# Side-chain requirements for a nanobody against an extended synaptotagmin-1 C2 domain

A surface built from β-strands poses a mixed chemical problem. Exposed leucines offer nonpolar area to bury, but they lie among serines, glutamines and backbone groups that need new hydrogen-bond partners once water is displaced. The site considered here, on a C2 domain of rat extended synaptotagmin-1, combines these features with charged residues in its strands and adjoining loops.

Target sequence: QVNSLIQTQKSSELAAALLSVYLERSEDLPLRKGTKPPSPYAILTVGETSHKTKTVSQTSAPIWEESASFLIRKPHAESLELQVRGEGTGTLGSISLPLSELLQEEQLCLDRWFALSG

Starting nanobody (VHH) sequence: QVQLQESGGGLVQAGGSLRLSCAASGNTGNIQAAGWYRQAPGKEREFVAGIVGSETVYADSVKGRFTISRDNAKNTVYLQMNSLKPEDTAVYYCAAWQKNRPGPYWGQGTQVTVSS

Co-folded model of the target and the binder:
């Protein structure tokens, strides 16, 4: 699971927006070989733009506390992709959030835990 | 903490131009993004323009007329507003986001009034 604060700043009549993502931490990430904690980092992607967090050594519950900002030109067609990876081990989990769903939020903000799949 | 101070607002006739400035002070390291928003009386605050690195985006209502830019040496973000219309009348707010904190920081706003 990943705890993330996702905020956007409203564009009242148009699709353009600035999306700010604050990725605080994760927990319960898969262990290597059943017993060894990974060294996780996260990649946030919107379209062709990505942000990679620092790697936190040997933990299934990393604390990143990193923000990324994305300029959004077509929020009805784009998604925020979050992938959590282990250094040397590959994908530990991922989630995709269509930005159209964020635009439906009254406050244009999601502050919650997201379950990773994968 | 980051403090943002807008300037450059005022009264202008339709078709005219104004340049807004947003000066950042305080702990200005790690600012990753900035934007301009506006709010007319009785309306919600709306996005006008944003800048992240060298990339920019504009609301359709201002595209082609407004330009956002930044001067990193002065820690200042600008909004050049050309071909102003009465519907551009609003309080204009600057916002900035830092890399390691949820945001944004907001300025106090500057009034732009466009008369016909």
């Amino acid at each position: 699971q990943v705890n993330s604060l996702i905020q956007t700043q409203k564009s009242s009549e148009l699709a353009a927006a600035l999306l700010s993502v604050y990725l605080e931490r994760s927990e319960d990430l898969p262990l290597r070989k059943g017993t060894k904690p990974p060294s996780p980092y996260a990649i946030l992607t919107v379209g062709e733009t990505s942000h990679k967090t620092k790697t936190v050594s040997q933990t299934s519950a990393p604390i990143w506390e990193e923000s990324a900002s994305f300029l959004i030109r077509k929020p009805h067609a784009e998604s925020l992709e979050l992938q959590v990876r282990g250094e040397g081990t590959g994908t530990l989990g991922s989630i995709s959030l269509p930005l159209s769903e964020l635009l439906q939020e009254e406050q244009l903000c999601l502050d919650r835990w997201f379950a990773l799949s994968g | 903490q980051v403090q943002l101070q807008e300037s450059g607002g005022g009264l202008v006739q339709a078709g005219g131009s104004l340049r807004l400035s947003c000066a950042a002070s305080g702990n200005t390291g790690n600012i990753q993004a900035a934007g301009w928003y506006r709010q007319a009386p009785g309306k919600e605050r709306e996005f006008v323009a944003g800048i992240v690195g060298s990339e920019t985006v504009y609301a359709d209502s201002v595209k082609g007329r407004f330009t956002i830019s930044r001067d990193n040496a002065k820690n200042t973000v600008y909004l050049q507003m050309n071909s102003l219309k009465p519907e551009d009348t609003a309080v204009y707010y600057c916002a900035a986001w830092q890399k390691n904190r949820p945001g944004p920081y907001w300025g106090q706003g500057t009034q732009v009034t466009v008369s016909s």

All structures and changes in binding described here come from computation, not experiment. Residues are numbered sequentially along each chain, without an antibody numbering scheme.

In the starting model, the nanobody's first and third complementarity-determining regions (CDR1 and CDR3) meet the target strand carrying Ser67 and Ser69, and CDR3 also covers target Leu18 and Ser20. CDR2 meets target Leu71 and Arg73, while the framework reaches the target segment from Gln9 to Ala16. Every mutation is in the nanobody, and each mutant is made from and compared with the incumbent, the best design so far.

## 1. Q32E/N100G

Gln32 in CDR1 lies along target residues Ser67 to Ser69, hydrogen-bonding to the backbone of both serines and to the Ser69 side chain. Asn100 in CDR3 only grazes target Tyr22 and Glu65 to Ser67. The mutant is a far poorer predicted binder and cannot be placed reliably on the target. Glutamate lacks the amide hydrogens of glutamine and would bring a charge close to backbone carbonyls, a plausible cause, although Gly100 may also loosen CDR3.

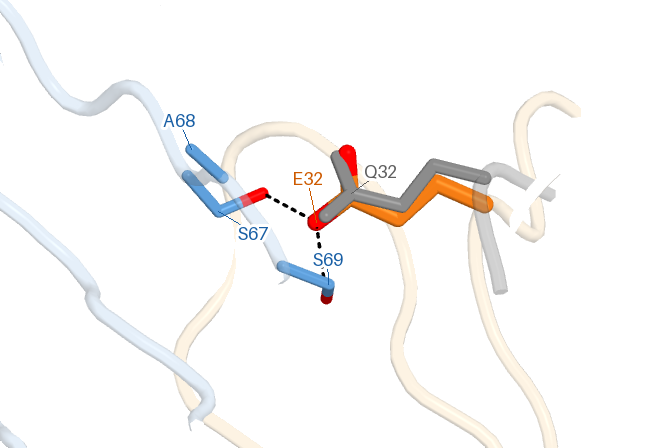
Q32E is shown with the old side chain in gray, the new one in orange, and target Ser67, Ala68 and Ser69 in blue. Each close-up shows one of several predicted models, with close polar atoms joined by dashes; the text goes by what most predictions agree on, which may be fewer bonds.

## 2. G50K/E55D

Both mutations fall in CDR2, where Gly50 makes slight contact with target Leu71 and Glu55 forms a salt bridge with target Arg73. The result is a far poorer predicted binder, with no dependable bound structure. Lysine may force bulk and charge into a tight, nonpolar space, while aspartate keeps the negative charge but may be too short for the salt bridge.

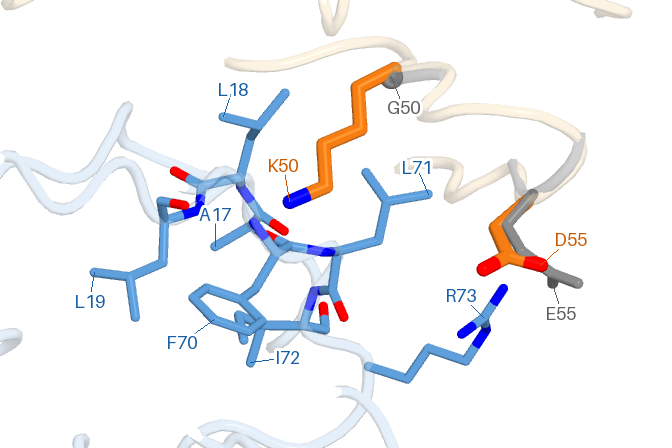
G50K/E55D is laid onto the earlier design's pose, near target Leu18, Leu71 and Arg73.

## 3. V52W/G103M

Val52 in CDR2 rests against target Leu71, and Gly103 in CDR3 just reaches target Gln7. Enlarging both gives a far poorer predicted binder whose position on the target is uncertain. An indole may be too large for the space valine occupies, but its effect cannot be separated from that of the methionine.

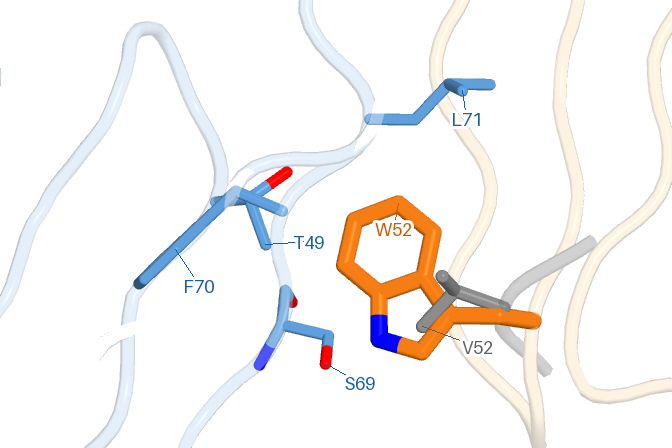
V52W is shown with target Thr49, Ser69, Phe70 and Leu71.

## 4. G103L/P104I

The CDR3 neighbours Gly103 and Pro104 have only marginal contact with target Gln7 and Gln9, respectively. This mutant is a far poorer predicted binder, and no convincing complex emerges. Such slight contacts do not explain the loss. Replacing a flexible glycine and a constrained proline together may instead alter the path of the loop.

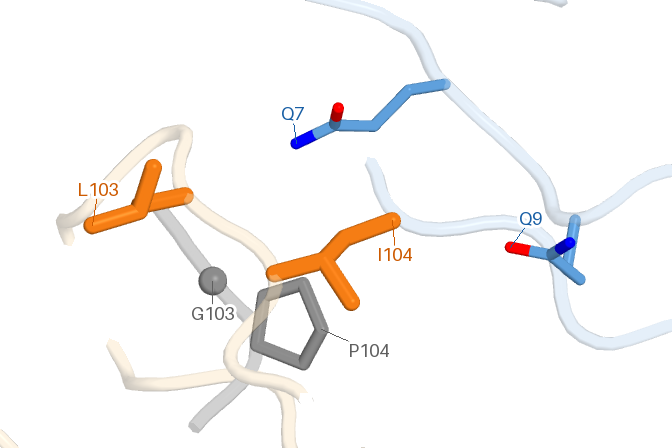
G103L/P104I appears beside target Gln7 and Gln9.

## 5. W97Y/N100S

Trp97 in CDR3 covers target Gln9, Leu18 and Ser20, whereas Asn100 sits at the fringe of the interface. The mutant is a better predicted binder and becomes the incumbent, so both mutations are carried forward. Tyr97 still lies against Leu18 and Ser20, though no longer against Gln9, and Ser100 only brushes target Tyr22 and Glu65. A smaller ring with a hydroxyl may suit this partly polar patch, but no added contact accounts for the gain, and either mutation could be responsible.

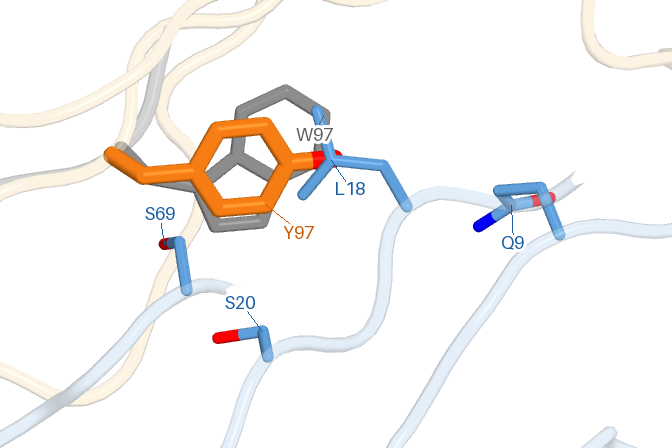
W97Y is shown with target Gln9, Leu18, Ser20 and Ser69.

## 6. V52M/G103R

In the new incumbent, Val52 contacts target Ser69 and Leu71, and Gly103 lightly touches target Gln7 and Ser20. Their replacement yields a poorer predicted binder. Met52 keeps both partners of the valine, and Arg103 reaches target Leu5, so lost contacts are not the explanation. The cost may come from ordering two long, flexible side chains or from placing a charge beside a leucine.

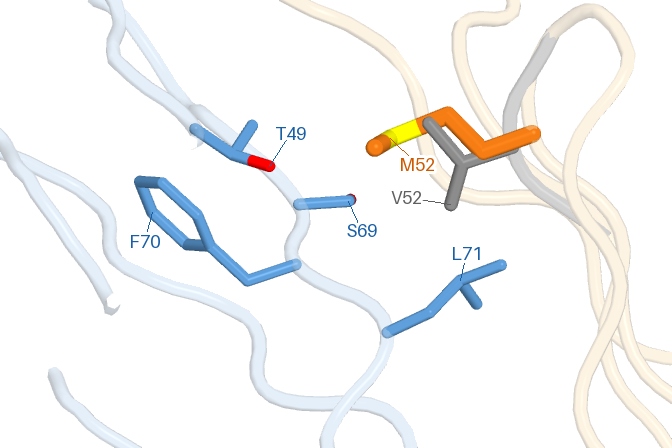
V52M appears alongside target Thr49, Ser69, Phe70 and Leu71.

## 7. Y97W/G103F

Tryptophan returns in place of Tyr97, which covers target Leu18 and Ser20, and phenylalanine replaces Gly103 near target Gln7 and Ser20. The combination is a poorer predicted binder. Trp97 keeps the packing and adds a hydrogen bond to Ser20, Phe103 meets target Leu5, and nanobody Lys99 gains contact with target Glu66. However, nanobody Val57 loses its packing against target Arg73. The two larger rings may shift the nanobody, buying contacts in CDR3 at the expense of the fit in CDR2.

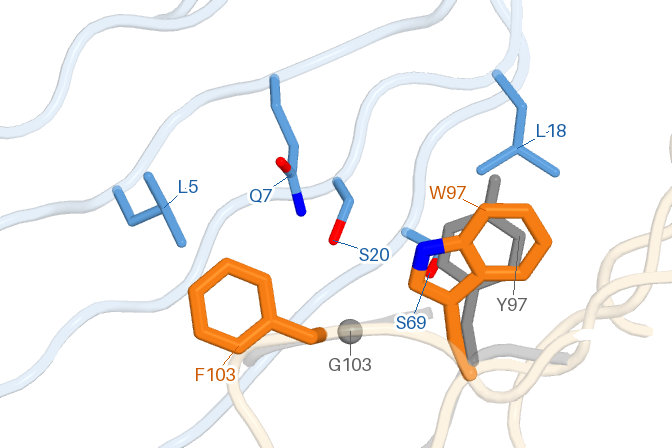
Y97W/G103F is shown with target Leu5, Gln7, Leu18 and Ser20.

## 8. V52Y/Y58L

Within CDR2, Val52 sits against target Ser69 and Leu71, while Tyr58 skims target Ala16. A far poorer predicted binder results, without a reliable orientation on the target. The parallel with V52W suggests that position 52 has little room for a ring, although Tyr58 may have a role within the nanobody itself.

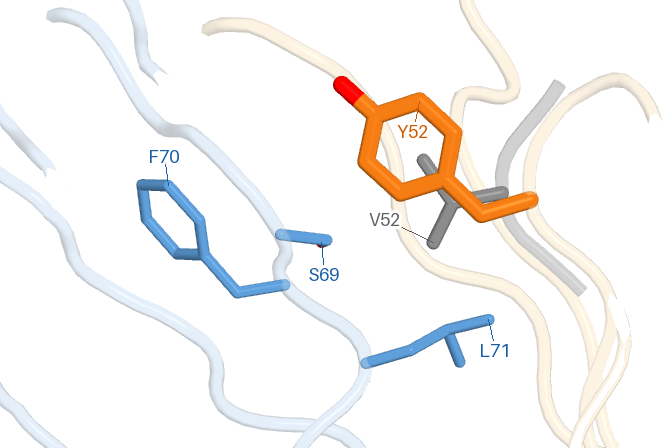
V52Y is drawn beside target Ser69, Phe70 and Leu71.

## 9. Y97L/G103F

Leucine replaces the Tyr97 ring over target Leu18 and Ser20, and phenylalanine again replaces Gly103 beside target Gln7. This is a far poorer predicted binder, for which no trustworthy complex is obtained. Mutant 7 differs only in having tryptophan at position 97 and retains a defined interface. The comparison suggests that a flat aromatic face offers support that branched leucine cannot.

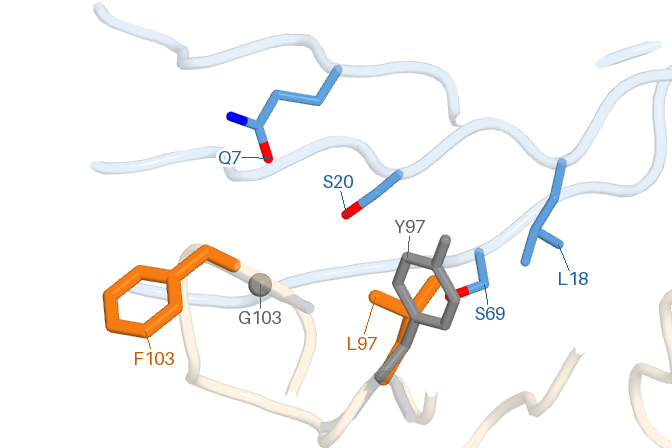
Y97L/G103F appears with target Gln7, Leu18, Ser20 and Ser69.

## 10. G35M/V52L

Gly35 in CDR1 scarcely contacts target Leu18, and Val52 adjoins target Ser69 and Leu71. With both enlarged, the nanobody is a far poorer predicted binder and its placement is unresolved. A glycine with little contact need not mark free space, since methionine could crowd either the target or nearby nanobody side chains. Leucine may also fit less neatly than the shorter, β-branched valine.

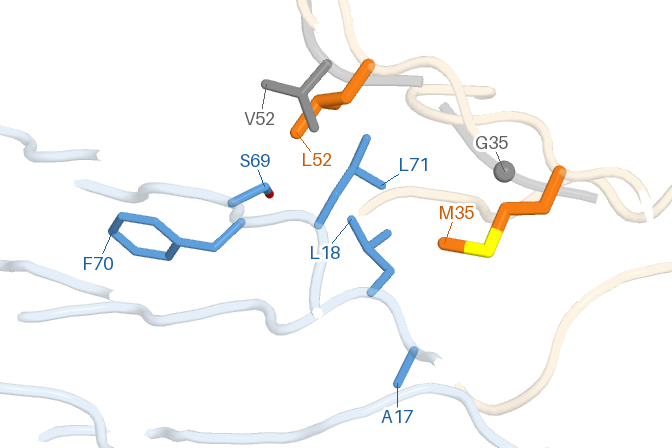
G35M/V52L is shown with target Ala17, Leu18, Ser69 and Leu71.

## 11. G50A/Y97F

These mutations add a methyl group to Gly50, which grazes target Leu18 and Leu71, and remove the hydroxyl from Tyr97, over target Leu18 and Ser20. The mutant is a far poorer predicted binder. Ala50 now presses against Leu18 and Phe97 keeps both partners of the tyrosine, so the contacts offer no clear explanation. The methyl may hold the surfaces apart, or the hydroxyl may matter near the target's serines.

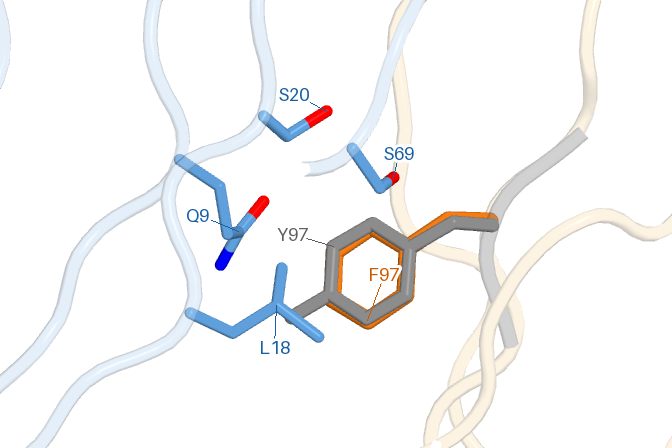
Y97F is drawn with target Gln9, Leu18, Ser20 and Ser69.

## 12. Q32E/Y97W

The incumbent's Gln32 hydrogen-bonds to target Ser67 and Ser69, and its Tyr97 lies over target Leu18 and Ser20. Changing both produces a far poorer predicted binder with no credible bound arrangement. Trp97 is compatible with a defined interface in the starting design and mutant 7, whereas both Q32E mutants lack one. Suspicion therefore falls mainly on the exchange of a neutral amide for a carboxylate.

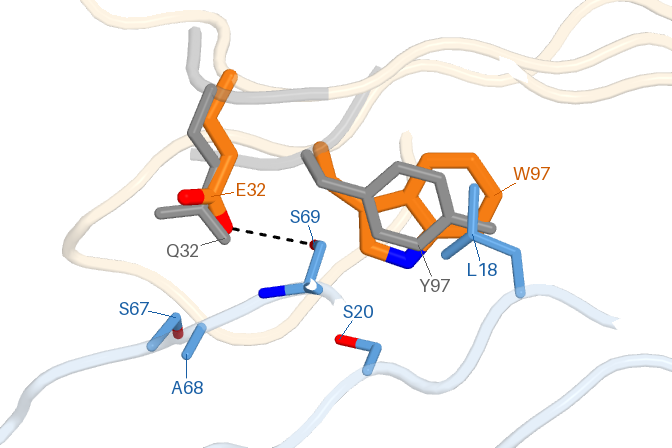
Q32E/Y97W appears with target Leu18, Ser20 and Ser67 to Ser69.

## 13. K99T/G103F

Lys99 in CDR3 pairs with target Ser67 through a hydrogen bond between their backbones, and Gly103 makes only glancing contact with target Gln7 and Ser20. The mutant is a better predicted binder and takes over as the incumbent, adding both mutations to W97Y/N100S.

Thr99 preserves the backbone bond, Phe103 lies against target Leu5 and Gln7, and the backbone of nanobody Pro102 gains a hydrogen bond to Gln7. Nanobody Gln32 loses its bond to the Ser67 backbone. The new ring plausibly covers exposed surface, while β-branched threonine may favor an extended backbone. G103F also occurs in mutants 7 and 9, so any benefit from it appears to depend on, or be outweighed by, the accompanying mutation.

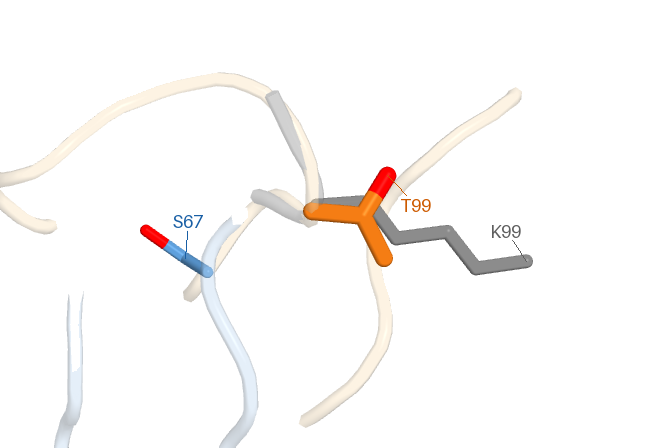
K99T is shown beside target Ser67.

## 14. V52Y/Y97M

Val52, in contact with target Ser69 and Leu71, gains a ring, while Tyr97, over target Leu18 and Ser20, loses one. The outcome is a far poorer predicted binder that cannot be positioned with confidence. Crowding at position 52 and loss of a rigid aromatic face at position 97 both agree with earlier mutants, and either might suffice.

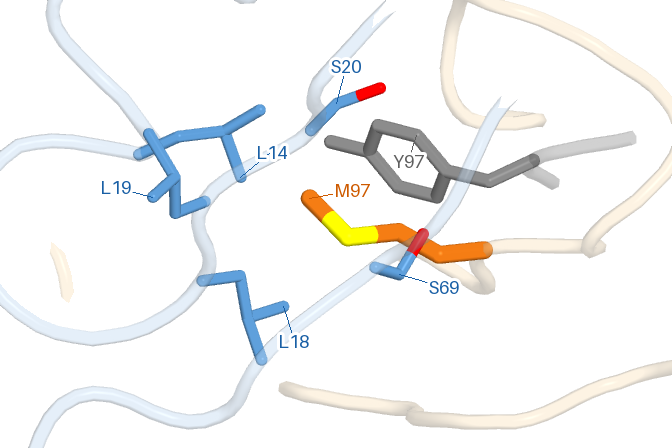
Y97M is drawn with target Leu14, Leu18, Ser20 and Ser69.

## 15. Y58N/Y97I

Tyr58 has only a light contact with target Ala16, whereas Tyr97 spans target Leu18 and Ser20. Replacing both tyrosines makes a far poorer predicted binder. Asn58 still skims Ala16, but Ile97 retains only Leu18, and the hydrogen bond from nanobody Pro102 to target Gln7 disappears. Hydrophobicity alone seems insufficient at position 97, where the ring may also help position the rest of CDR3. A contribution from Y58N remains possible.

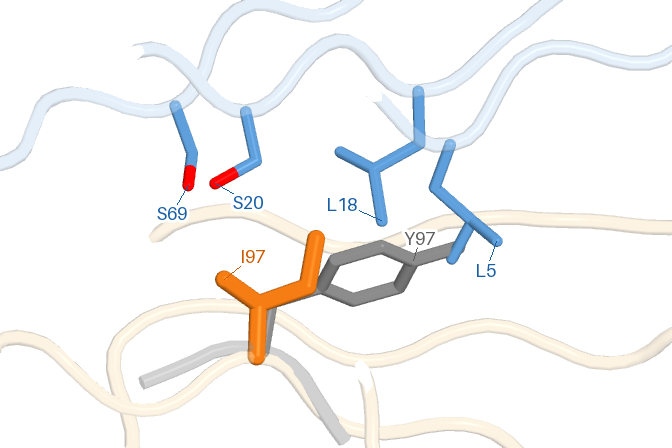
Y97I is shown with the old binder laid onto the new pose, near target Leu5, Leu18, Ser20 and Ser69.

## 16. Y58L/R101I

Tyr58 borders target Ala16, and Arg101 in CDR3 uses its backbone to hydrogen-bond to target Ser67. This pair of mutations gives a poorer predicted binder. Both contacts survive, and nanobody Gln32 regains its bond to the Ser67 backbone, but nanobody Val57 no longer rests against target Arg73. As in mutant 7, a small displacement of CDR2 may be involved, though the cause is unclear. The persistence of an interface with Leu58 also points toward V52Y as the larger problem in mutant 8.

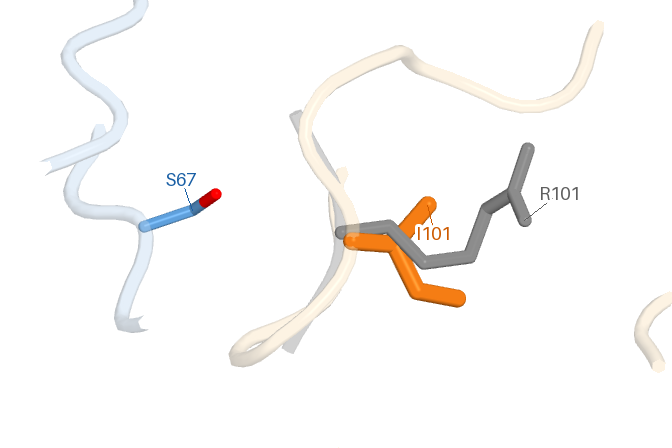
R101I appears next to target Ser67.

## 17. T99Y/P104R

Thr99 holds the backbone pairing with target Ser67, and Pro104 just reaches target Gln7. The mutant is a far poorer predicted binder. Tyr99 keeps the pairing and reaches target His51, Arg104 stays peripheral, and nanobody Phe103 gains contact with target Tyr22 and Ser67. Elsewhere in the nanobody, Gln32 loses a hydrogen bond to target Ser69, Val52 loses its packing against that serine, and Tyr97 no longer covers target Ser20. The new contacts may draw the nanobody away from the centre of the site.

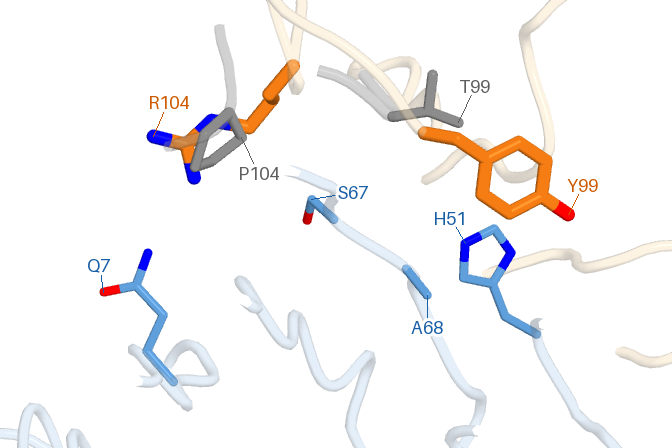
T99Y/P104R is shown with target Gln7, His51, Ser67 and Ala68.

## The final design and what the target favors

The best design is mutant 13, which carries W97Y/K99T/N100S/G103F, all in CDR3. It is a far better predicted binder than the starting nanobody, although its interface is modelled with only moderate confidence.

Final sequence: QVQLQESGGGLVQAGGSLRLSCAASGNTGNIQAAGWYRQAPGKEREFVAGIVGSETVYADSVKGRFTISRDNAKNTVYLQMNSLKPEDTAVYYCAAYQTSRPFPYWGQGTQVTVSS

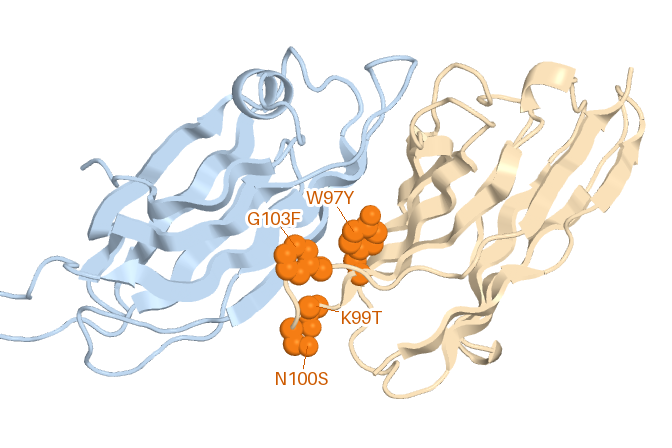
The final complex is shown with the target in pale blue, the binder in pale orange and the side chains that differ from the start as orange spheres.

The predictions favor a binder that satisfies the target strand from Ser67 to Ser69, using a neutral glutamine at position 32 and the backbone at positions 99 and 101. Beside these hydrogen bonds, they favor tyrosine at 97 over target Leu18 and Ser20, and a compact valine at 52 against target Ser69 and Leu71. Phenylalanine at 103 suits target Leu5 and Gln7 when the binder also carries Tyr97 and Thr99.

Around this centre, binder Glu55 and Glu44 form modelled salt bridges with target Arg73 and Lys10, respectively, and binder Thr56 and Val57 also engage Arg73. The framework supplies Glu46 for target Ser12, Phe47 for target Ala16 and Ala17, and Tyr37 and Trp106 for target Gln9.

The predictions disfavor a carboxylate at binder position 32, larger residues at 52 and nonaromatic residues at 97. On thinner evidence, they favor retaining binder Gly35, Gly50, Tyr58 and Pro104. Because the mutations come in pairs, these preferences remain inferences, but together they favor added contacts only where the existing fit over target Leu18, Ser20, Ser69, Leu71 and Arg73 is preserved.